Substitutions at the interface of a minibinder with Endonuclease III

The target was Endonuclease III from Bacillota, a DNA repair enzyme, taken as this sequence: MDEETRGVEPEPVGTTSAVKNAKMTGEMAPALDIAVLKQRAAAVWERLVAVYGKTECTLDAKDDAWQLLVAAILAAQCTDARVNLVTPGLFAAFPTPRDFAAATPAAIEPYISSCGLFHNKAKAIFGAAVKLESDFAGCVPQTEAELLSLPGVGRKIANLILGEVFGQPAIVVDTHCGRLSRLLGFTTAKDPVKVEKDLRKILPKSHWIGWGHYMVEHGRKICSARRPACQNCFLNDLCAYNLKLSND

The starting design was a helical minibinder of 94 residues: GREAVKEFLRKSLDFLAEILLGLEAKQEALIKLYNDTDSKKNKKKYDRQIDKTEEDIEFAEDIQRAIDAFEFDGNWQKTFNDIVNAIIELLDDI

Co-folded model of the target and the binder:
């Protein structure tokens, strides 16, 4: 669908009733907005699947809850690719949470130094291992509240663990997911927690994990913050941001 | 030599992680300011600053990926110089 067919979207006065004029955005009733947003999100999802195919977590350690938790701590302000280079040697030296808890942060540091911020990350990994052993019988807990009690584990990491290992649908909202979801018109929120809440209302649960992955992929390949390639974007006729540009 | 380049790239990853930590903290603070103000003028100002911070975060992440992909093959000297220049550009932007 080209930009010319959507050129009348922003605030066209008098096309019909105020509800019809406001159908695209802001002044519509929440229930009407939700139904329209769900339909458009489903269309966006179909295109993302068609272009990018099956998504999965890019951290190699995704099959084990403890190893994924360690990898996720390392991935803060670091690439998944860099973490994947580090984790084989790390887990060879410390195979279990008990092995980490029996060590020290200083013993962990040499294995993770290329990830950046490694003093704090070593402390977090050590502390998480100690807490697992003392409070959770050496097993990664399966609730959001329990995961958040672990050093170095925030909402993003908790959602990753719940979704990837424990099969509990969750949306990981990073910078790409928040920005693209706003540009696509599925949220006006800036706060990641509010973004997640808005997306949960619009996306079926089966799409929650994949949405986070697709937003990272699309943000890297097409819709970057510095130079969005809207003319080459296969979502451009479904994208609130692009439709607004074509009206200006 | 090659060992000096490897050490520079390793130190650069550490430096970029510190930059990203600071940029993410800045973005969190800007989001709070945006939400706390009733001024349309201030909301617009903070919104632009949030957008700029998102650009800087993505740029730092792009540099991280370029370092991760770096190989001593082909015209690697040009690739290395491009990475150095990108880091300098990032520092000018922030």
């Amino acid at each position: 669908m080209d930009e010319e067919t959507r050129g009348v979207e922003p605030e066209p006065v008098g096309t019909t009733s105020a509800v019809k004029n406001a159908k695209m955005t802001g002044e519509m009733a929440p229930a009407l907005d939700i139904a329209v947003l769900k339909q458009r999100a489903a269309a966006v999802w179909e295109r993302l699947v068609a272009v990018y195919g099956k998504t999965e977590c890019t951290l190699d350690a995704k099959d084990d809850a403890w190893q994924l938790l360690v990898a996720a701590i390392l991935a803060a302000q670091c690439t998944d690719a860099r973490v994947n280079l580090v984790t084989p040697g790390l887990f060879a030296a410390f195979p279990t949470p008990r092995d980490f808890a029996a060590a020290t942060p200083a013993a962990i540091e040499p294995y993770i130094s290329s990830c950046g911020l490694f003093h704090n990350k070593a402390k977090a990994i050590f502390g998480a291992a100690v807490k697992l052993e003392s409070d959770f019988a050496g097993c990664v807990p399966q609730t959001e509240a329990e995961l958040l009690s672990l050093p170095g584990v925030g909402r993003k990491i908790a959602n990753l663990i719940l979704g990837e290992v424990f099969g509990q649908p969750a949306i990981v909202v990073d910078t790409h997911c928040g920005r693209l979801s706003r540009l696509l018109g599925f949220t006006t929120a800036k706060d990641p927690v509010k973004v997640e809440k808005d997306l949960r209302k619009i996306l079926p649960k089966s799409h929650w994990i994949g949405w986070g992955h697709y937003m990272v992929e699309h943000g890297r390949k097409i819709c970057s913050a510095r130079r969005p390639a809207c003319q080459n974007c296969f979502l451009n006729d479904l994208c609130a941001y692009n439709l607004k540009l074509s009206n200006d | 030599g090659r060992e000096a380049v490897k050490e520079f790239l390793r130190k650069s990853l550490d430096f970029l992680a510190e930059i990203l930590l600071g940029l993410e903290a800045k973005q969190e603070a800007l989001i709070k300011l945006y939400n706390d103000t009733d001024s349309k003028k201030n909301k617009k100002k903070y919104d632009r600053q949030i957008d700029k911070t998102e650009e800087d975060i993505e740029f730092a992440e792009d540099i991280q990926r370029a370092i991760d992909a770096f190989e001593f093959d082909g015209n690697w000297q040009k690739t290395f110089n491009d990475i150095v220049n990108a880091i300098i550009e990032l520092l000018d932007d922030i």

The site on the target was rich in basic side chains. Helix 1 of the binder lay against target Gln77, Gly116 and Leu117 and reached the loop carrying Lys190. Helix 2 presented acidic residues to target Lys190, Arg182, Arg179 and Arg82, while helix 3 formed a salt bridge with target Arg226. All structures and changes in binding described here came from computation, and none was observed in an experiment. Each mutant was compared with the baseline, the best design up to that point, and all substitutions were in the binder.

1. The mutant p.Leu20Val/p.Leu21Val was predicted to bind far worse than the starting design and was set aside. Both leucines, on helix 1, had rested against target Gln77, and Leu21 also against target Leu117. The mutant could not be placed reliably on the target, so its contacts were unknown. Valine is shorter than leucine and less suited to a helix, and either property may have loosened this patch.

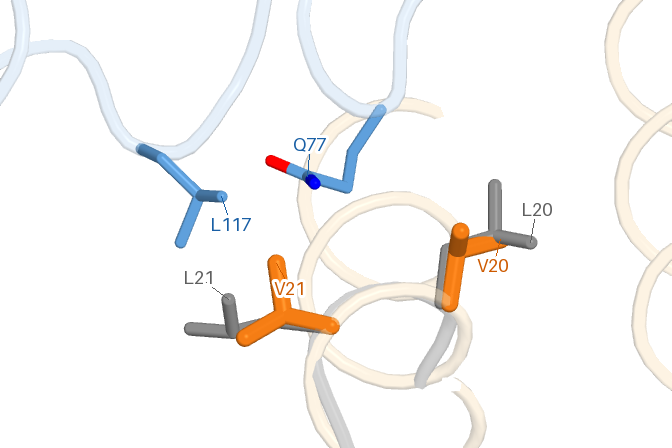
The substitutions p.Leu20Val/p.Leu21Val are overlaid on the baseline pose, with old side chains in gray, new ones in orange and target Gln77 and Leu117 in blue. Each close-up shows one of several predicted models, with close polar atoms joined by dashes; the text counts only contacts that most of the models share.

2. Combining p.Ala17Thr/p.Tyr34Trp was predicted to impair binding severely. Binder Ala17 had sat against target Gly116 and Leu117, and Tyr34, further along helix 1, against target Lys190. No dependable model of the new complex emerged. Both substitutions added bulk, and a branched threonine may have fitted poorly so near the target loop, but neither was tested alone.

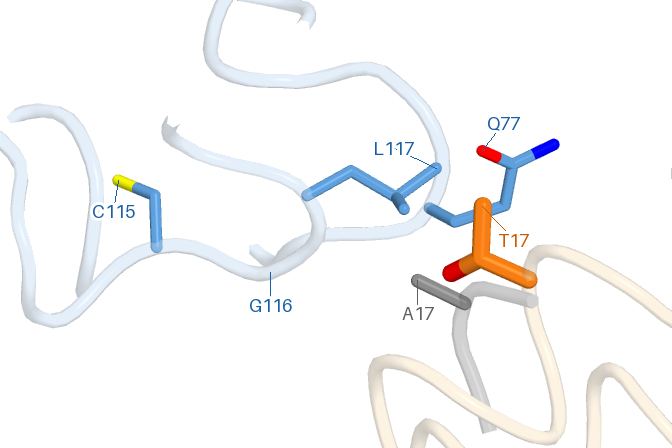
The substitution p.Ala17Thr is shown beside target Gln77, Cys115, Gly116 and Leu117.

3. With p.Glu58Lys/p.Asp68Phe, binding was predicted to weaken greatly. On helix 2, Glu58 had formed a salt bridge with target Arg179, touched His176 and Ala225, and hydrogen-bonded to the Ala225 backbone. Binder Asp68 had made a hydrogen bond to target Thr79 and a salt bridge to Arg82. The mutant's position was uncertain, but a lysine facing one arginine and a nonpolar ring facing another plausibly disrupted both polar networks.

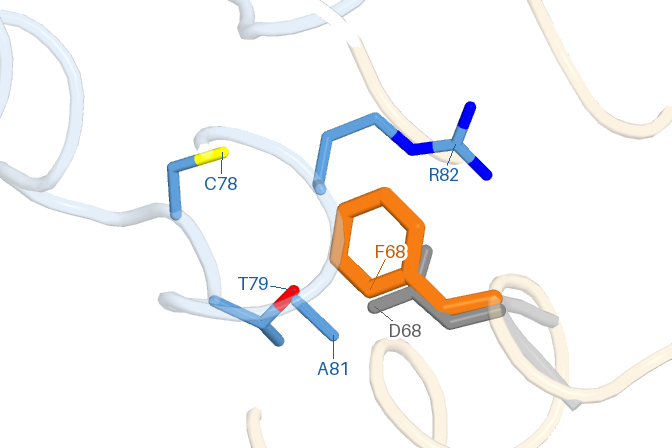
The substitution p.Asp68Phe is overlaid on the baseline pose near target Thr79 and Arg82.

4. The single substitution p.Glu58Gln was predicted to leave binding about the same and was not retained. Glutamine gave up the salt bridge to target Arg179 but kept the contacts with His176 and Ala225, adding one with Ser224 and a hydrogen bond to the Gly219 backbone. Elsewhere, binder Asp93 paired with target Arg226. The charge at position 58 therefore seemed dispensable when a polar side chain of equal length found other partners.

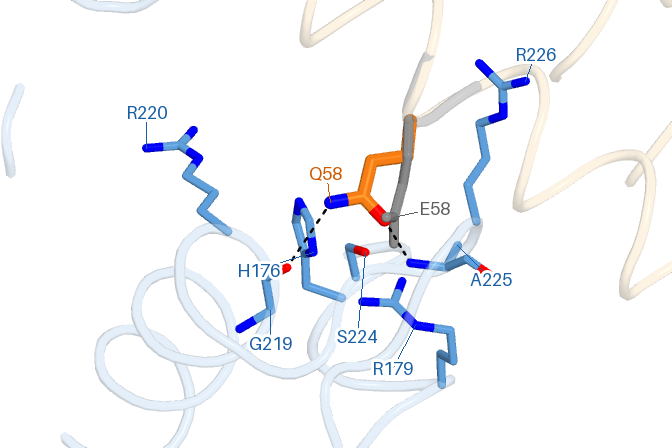
The substitution p.Glu58Gln is shown among target His176, Arg179, Gly219, Ser224 and Ala225.

5. The pair p.Phe59Arg/p.Asp68Tyr was predicted to bind much worse. Binder Phe59 had lain against target Arg226, where an arginine would bring two positive charges together, and tyrosine at position 68 could not preserve the salt bridge to target Arg82. Both explanations remained inferences, since the mutant had no well-defined bound arrangement.

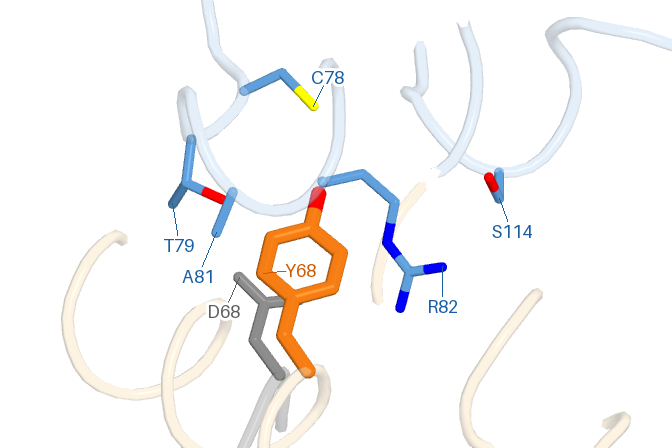
The substitution p.Asp68Tyr is shown with target Thr79, Arg82 and Ser114.

6. Introducing p.Glu24Ala/p.Glu89Arg was predicted to weaken binding sharply. Binder Glu24 had touched and hydrogen-bonded to target Gln77, and Glu89 on helix 3 had paired with target Arg226. New contacts could not be assigned with confidence. Alanine presumably fell short of the glutamine while the charge reversal turned attraction into repulsion, although their shares could not be separated.

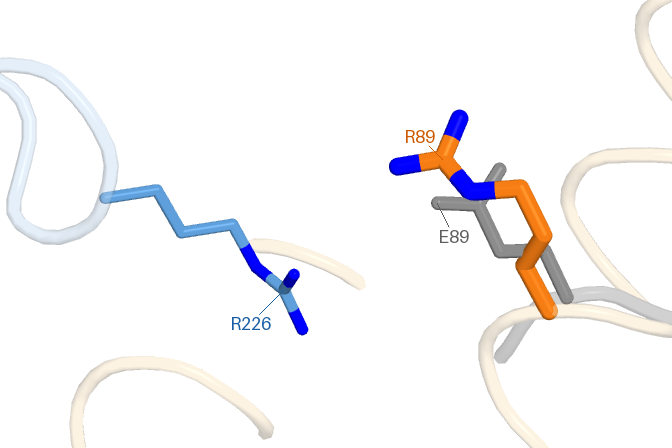
The substitution p.Glu89Arg is shown next to target Arg226.

7. Far worse binding was predicted for p.Glu24Tyr/p.Asp68Tyr. Large aromatic rings replaced the carboxylates that had engaged target Gln77, Thr79 and Arg82, and the complex was too uncertain to interpret. Crowding along this stretch of the target, or loss of the salt bridge to Arg82, may have been responsible.

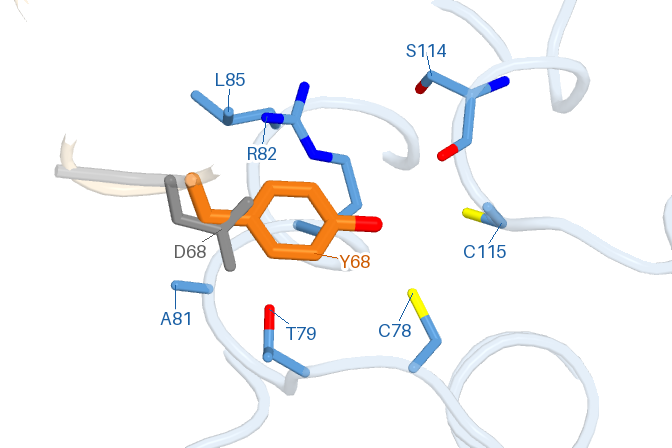
The substitution p.Asp68Tyr is overlaid on the baseline pose near target Thr79, Arg82 and Leu85.

8. The mutant p.Asn35Tyr/p.Phe59Asp was predicted to bind better and became the baseline. Asn35 on helix 1 had made no lasting contact, whereas tyrosine lay against target Lys190 and hydrogen-bonded to its backbone. Binder Asp59 replaced the ring's contact with target Arg226 by a salt bridge. Binder Glu55, Asp56 and Asp93 also paired with that arginine, while Glu89 let go of it. Either the longer reach of tyrosine or the acidic cluster could have produced the gain.

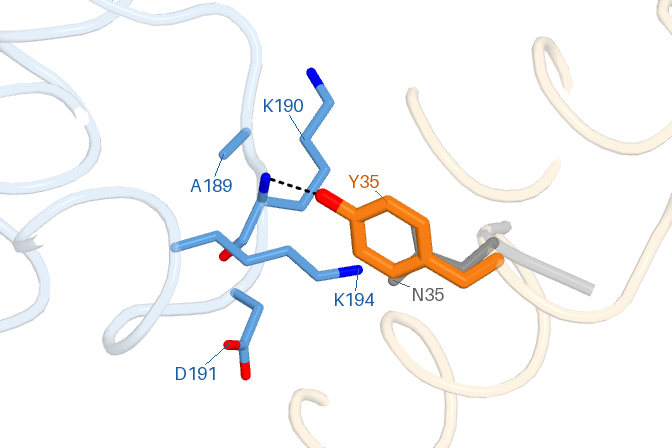
The substitution p.Asn35Tyr is shown beside target Ala189, Lys190, Asp191 and Lys194.

9. On this baseline, p.Asp68Gln/p.Asp93Tyr was predicted to impair binding greatly. The two aspartates had formed salt bridges with target Arg82 and Arg226, respectively, and no trustworthy placement was found without them. Glutamine can still form hydrogen bonds, which suggested that position 68 needed the charge or compactness of aspartate, though the tyrosine may also have contributed.

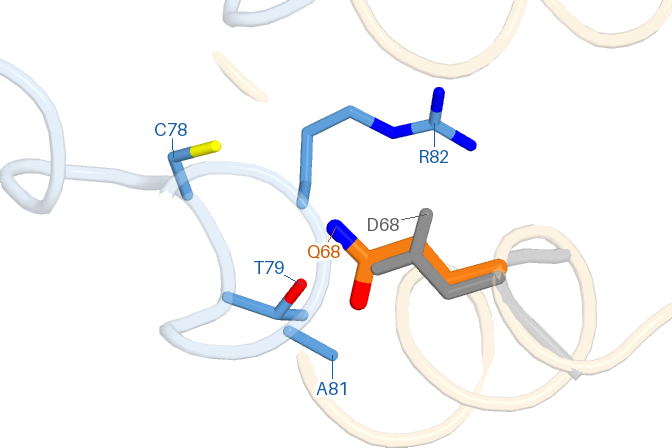
The substitution p.Asp68Gln is overlaid on the baseline pose near target Cys78, Thr79, Ala81 and Arg82.

10. Binding was predicted to be much weaker with p.Arg65Asn/p.Asp68Gln. Binder Arg65 had pressed against target Arg220 despite their like charges, so a neutral asparagine might have relieved some repulsion. The mutant nevertheless lacked a credible bound position. Loss of binder Asp68 was the likelier cause, as every mutant lacking it had fared badly, albeit always with a second substitution.

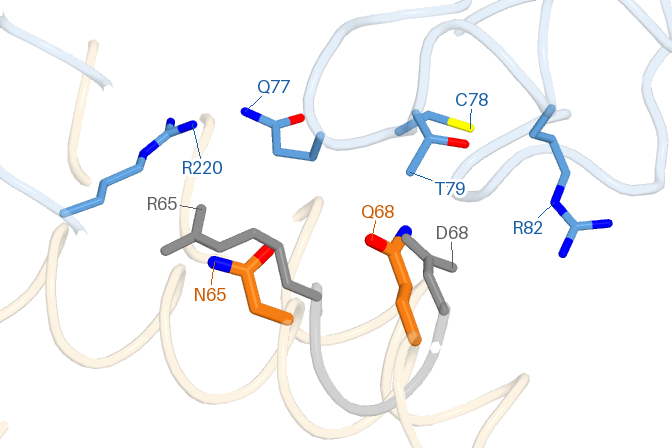
The substitutions p.Arg65Asn/p.Asp68Gln are shown with target Thr79, Arg82 and Arg220.

11. The exchange of acids in p.Asp14Glu/p.Glu58Asp was predicted to weaken binding by a large margin. Either residue at binder position 14 only grazed target Ser113, Gly116 and Phe118. Binder Asp58, however, kept its hold on target Ala225 while losing both His176 and the salt bridge to Arg179. Given the earlier tolerance of glutamine, this suggested that length mattered more than charge at position 58, although the shortening was not tested alone.

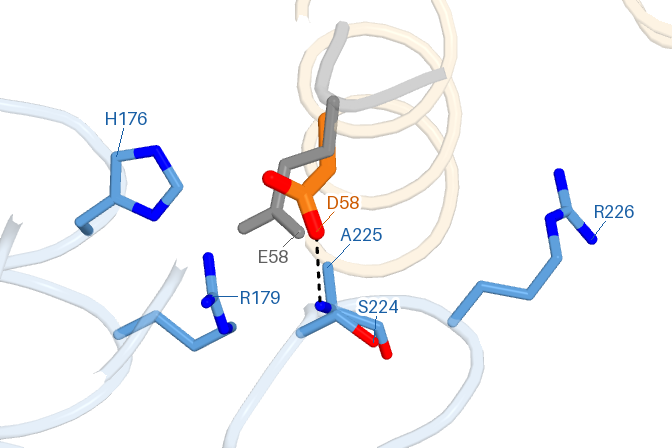
The substitution p.Glu58Asp is shown among target His176, Arg179 and Ala225.

12. On its own, p.Tyr35Gln was predicted to impair binding, so the tyrosine stayed. Glutamine lost both the packing against target Lys190 and the hydrogen bond to its backbone, and merely brushed Asp191 and Lys194. This isolated a contribution from binder Tyr35, probably because its rigid ring supplied a broad surface while holding the hydroxyl within reach of the loop.

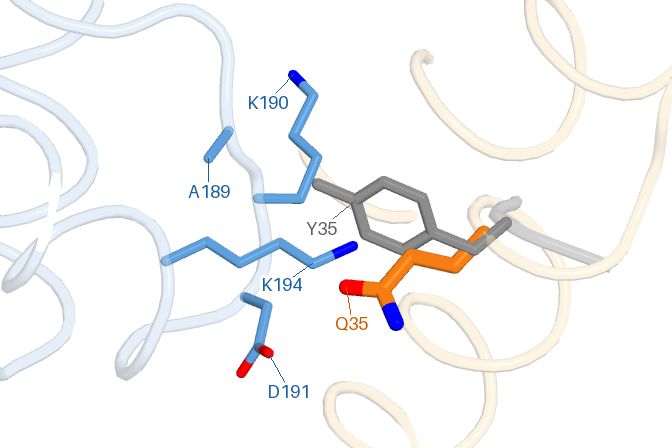
The substitution p.Tyr35Gln is shown beside target Lys190, Asp191 and Lys194.

13. The substitution p.Asp47Ser was predicted to strengthen binding and was carried forward. On helix 2, a salt bridge to target Lys190 became a hydrogen bond to the same residue. The contacts alone did not explain the gain, though a small neutral hydroxyl may have been less costly to withdraw from water than a carboxylate.

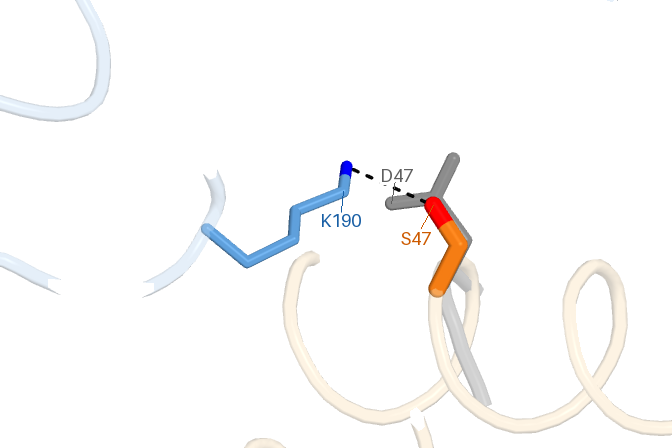
The substitution p.Asp47Ser is shown next to target Lys190.

14. The mutant p.Glu54Ile/p.Asp59Phe was predicted to improve binding and became the baseline. Binder Glu54 had touched target Thr175 and Arg179 and formed a salt bridge with Arg182. Isoleucine kept only the Arg179 contact, while binder Ile57 settled against target Thr175. The restored Phe59 lay against target Arg226, which regained binder Glu89 as a partner and lost its salt bridges to binder residues 55, 56 and 59. Binder Glu58 also ceased packing against target Ala225. Nonpolar contact along the arginine side chains may have outweighed exposed salt bridges, but neither substitution could be credited separately.

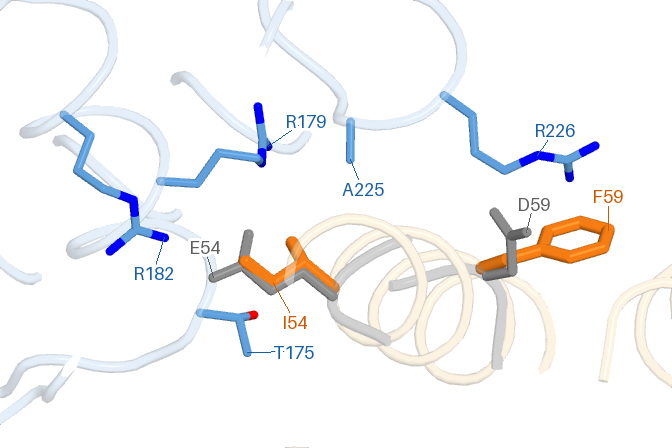
The substitutions p.Glu54Ile/p.Asp59Phe are shown with target Thr175, Arg179, Arg182 and Arg226.

15. Predicted binding was essentially unchanged by p.Ile31Met, and the baseline stood. Like isoleucine, methionine on helix 1 touched target Lys190 and Asp191, and it also reached Pro192. Binder Asp51 gained a salt bridge to target Lys190, and binder Glu58 gained contact with target Thr175 and a hydrogen bond to the His176 backbone. These additions brought no evident benefit.

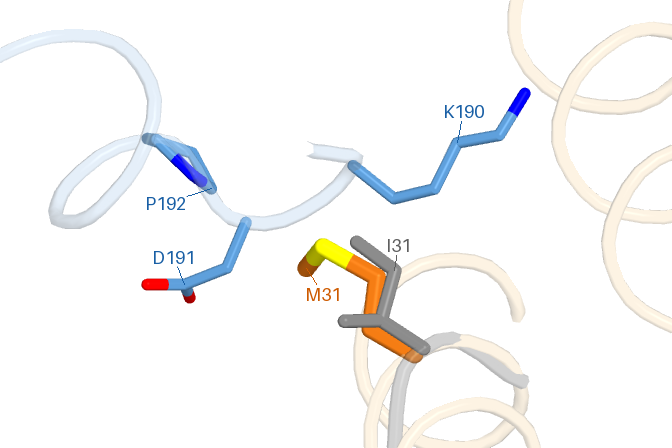
The substitution p.Ile31Met is shown beside target Lys190, Asp191 and Pro192.

16. The pair p.Ala29Ile/p.Ile31Leu was predicted to bind about as well as the baseline and was not kept. Binder position 29 had no stable target contact before or after, and Leu31 retained target Lys190 but lost Asp191. Binder Asp51 and Glu58 made the same gains as in the preceding mutant, while binder Leu21 and Ile54 parted from target Gln77 and Arg179, respectively. Position 31 thus appeared to accept several nonpolar shapes.

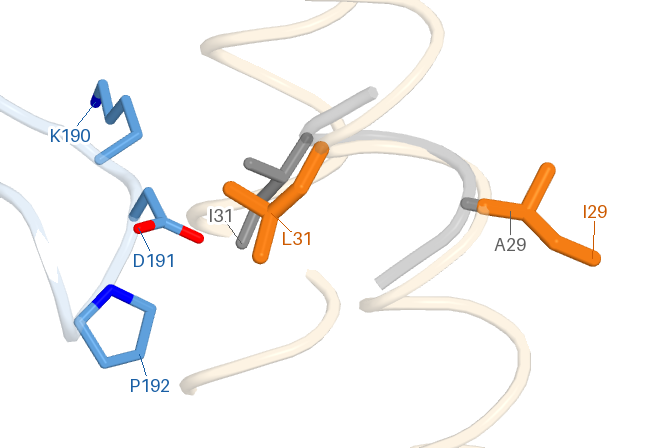
The substitutions p.Ala29Ile/p.Ile31Leu are shown with target Lys190, Asp191 and Pro192.

17. No appreciable change in binding was predicted for p.Glu24Ile/p.Asp93Glu, which was not adopted. Binder Ile24 stayed against target Gln77 without the hydrogen bond, and position 93 lost its faint contact with target Arg226. Packing also lapsed between binder Leu21 and target Gln77, and between binder Asp68 and target Thr79. The hydrogen bond from position 24 seemed unnecessary, perhaps because a medium-sized side chain still covered the glutamine.

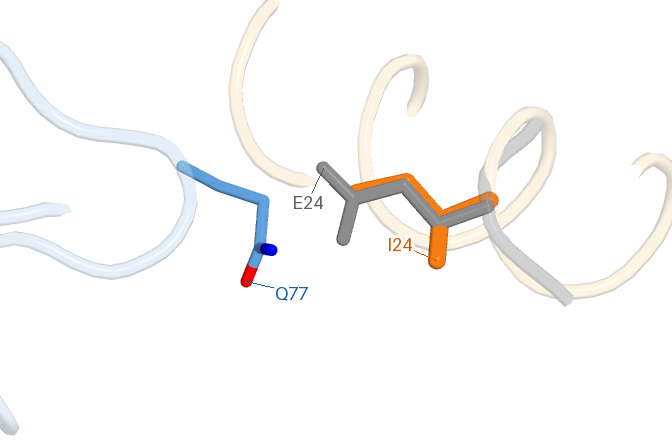
The substitution p.Glu24Ile is shown next to target Gln77.

The best design was mutant 14, which differed from the start by p.Asn35Tyr/p.Asp47Ser/p.Glu54Ile, position 59 having returned to phenylalanine. It was predicted to bind far better than the starting design, and its interface was modelled with confidence.

Its sequence was: GREAVKEFLRKSLDFLAEILLGLEAKQEALIKLYYDTDSKKNKKKYSRQIDKTIEDIEFAEDIQRAIDAFEFDGNWQKTFNDIVNAIIELLDDI

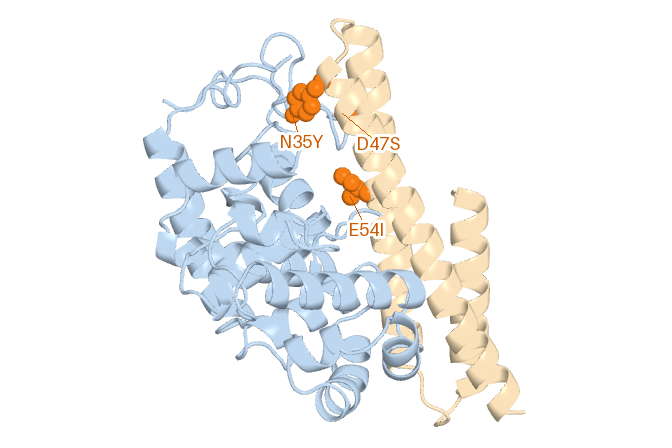
The final complex is shown with the target in pale blue, the binder in pale orange and the side chains that differ from the start as orange spheres.

Overall, the predictions favored a binder that met this basic surface with a few well-placed acids and ample nonpolar contact. On helix 2 they favored aspartate at 68, facing target Thr79 and Arg82, and a polar residue at 58 long enough to reach target His176, either glutamate or glutamine. Around target Lys190, single substitutions supported tyrosine at binder position 35 and serine at 47, while isoleucine, leucine and methionine all served at 31. Binder Ile54 and Phe59 were preferred as a pair to two acids beside target Arg179 and Arg226. On helix 1, the best design kept a small Ala17 and the leucines at 20 and 21 against the patch formed by target Gln77 and Leu117, and position 24 accepted glutamate or isoleucine.

The predictions disfavored replacing binder Asp68, shortening residues 20, 21 or 58, enlarging residues 17 and 34 together, placing alanine or tyrosine at 24, and putting positive charge at 58, 59 or 89 opposite the target's arginines. Each of these cautions rested on paired substitutions, with the loss of Asp68 recurring most often.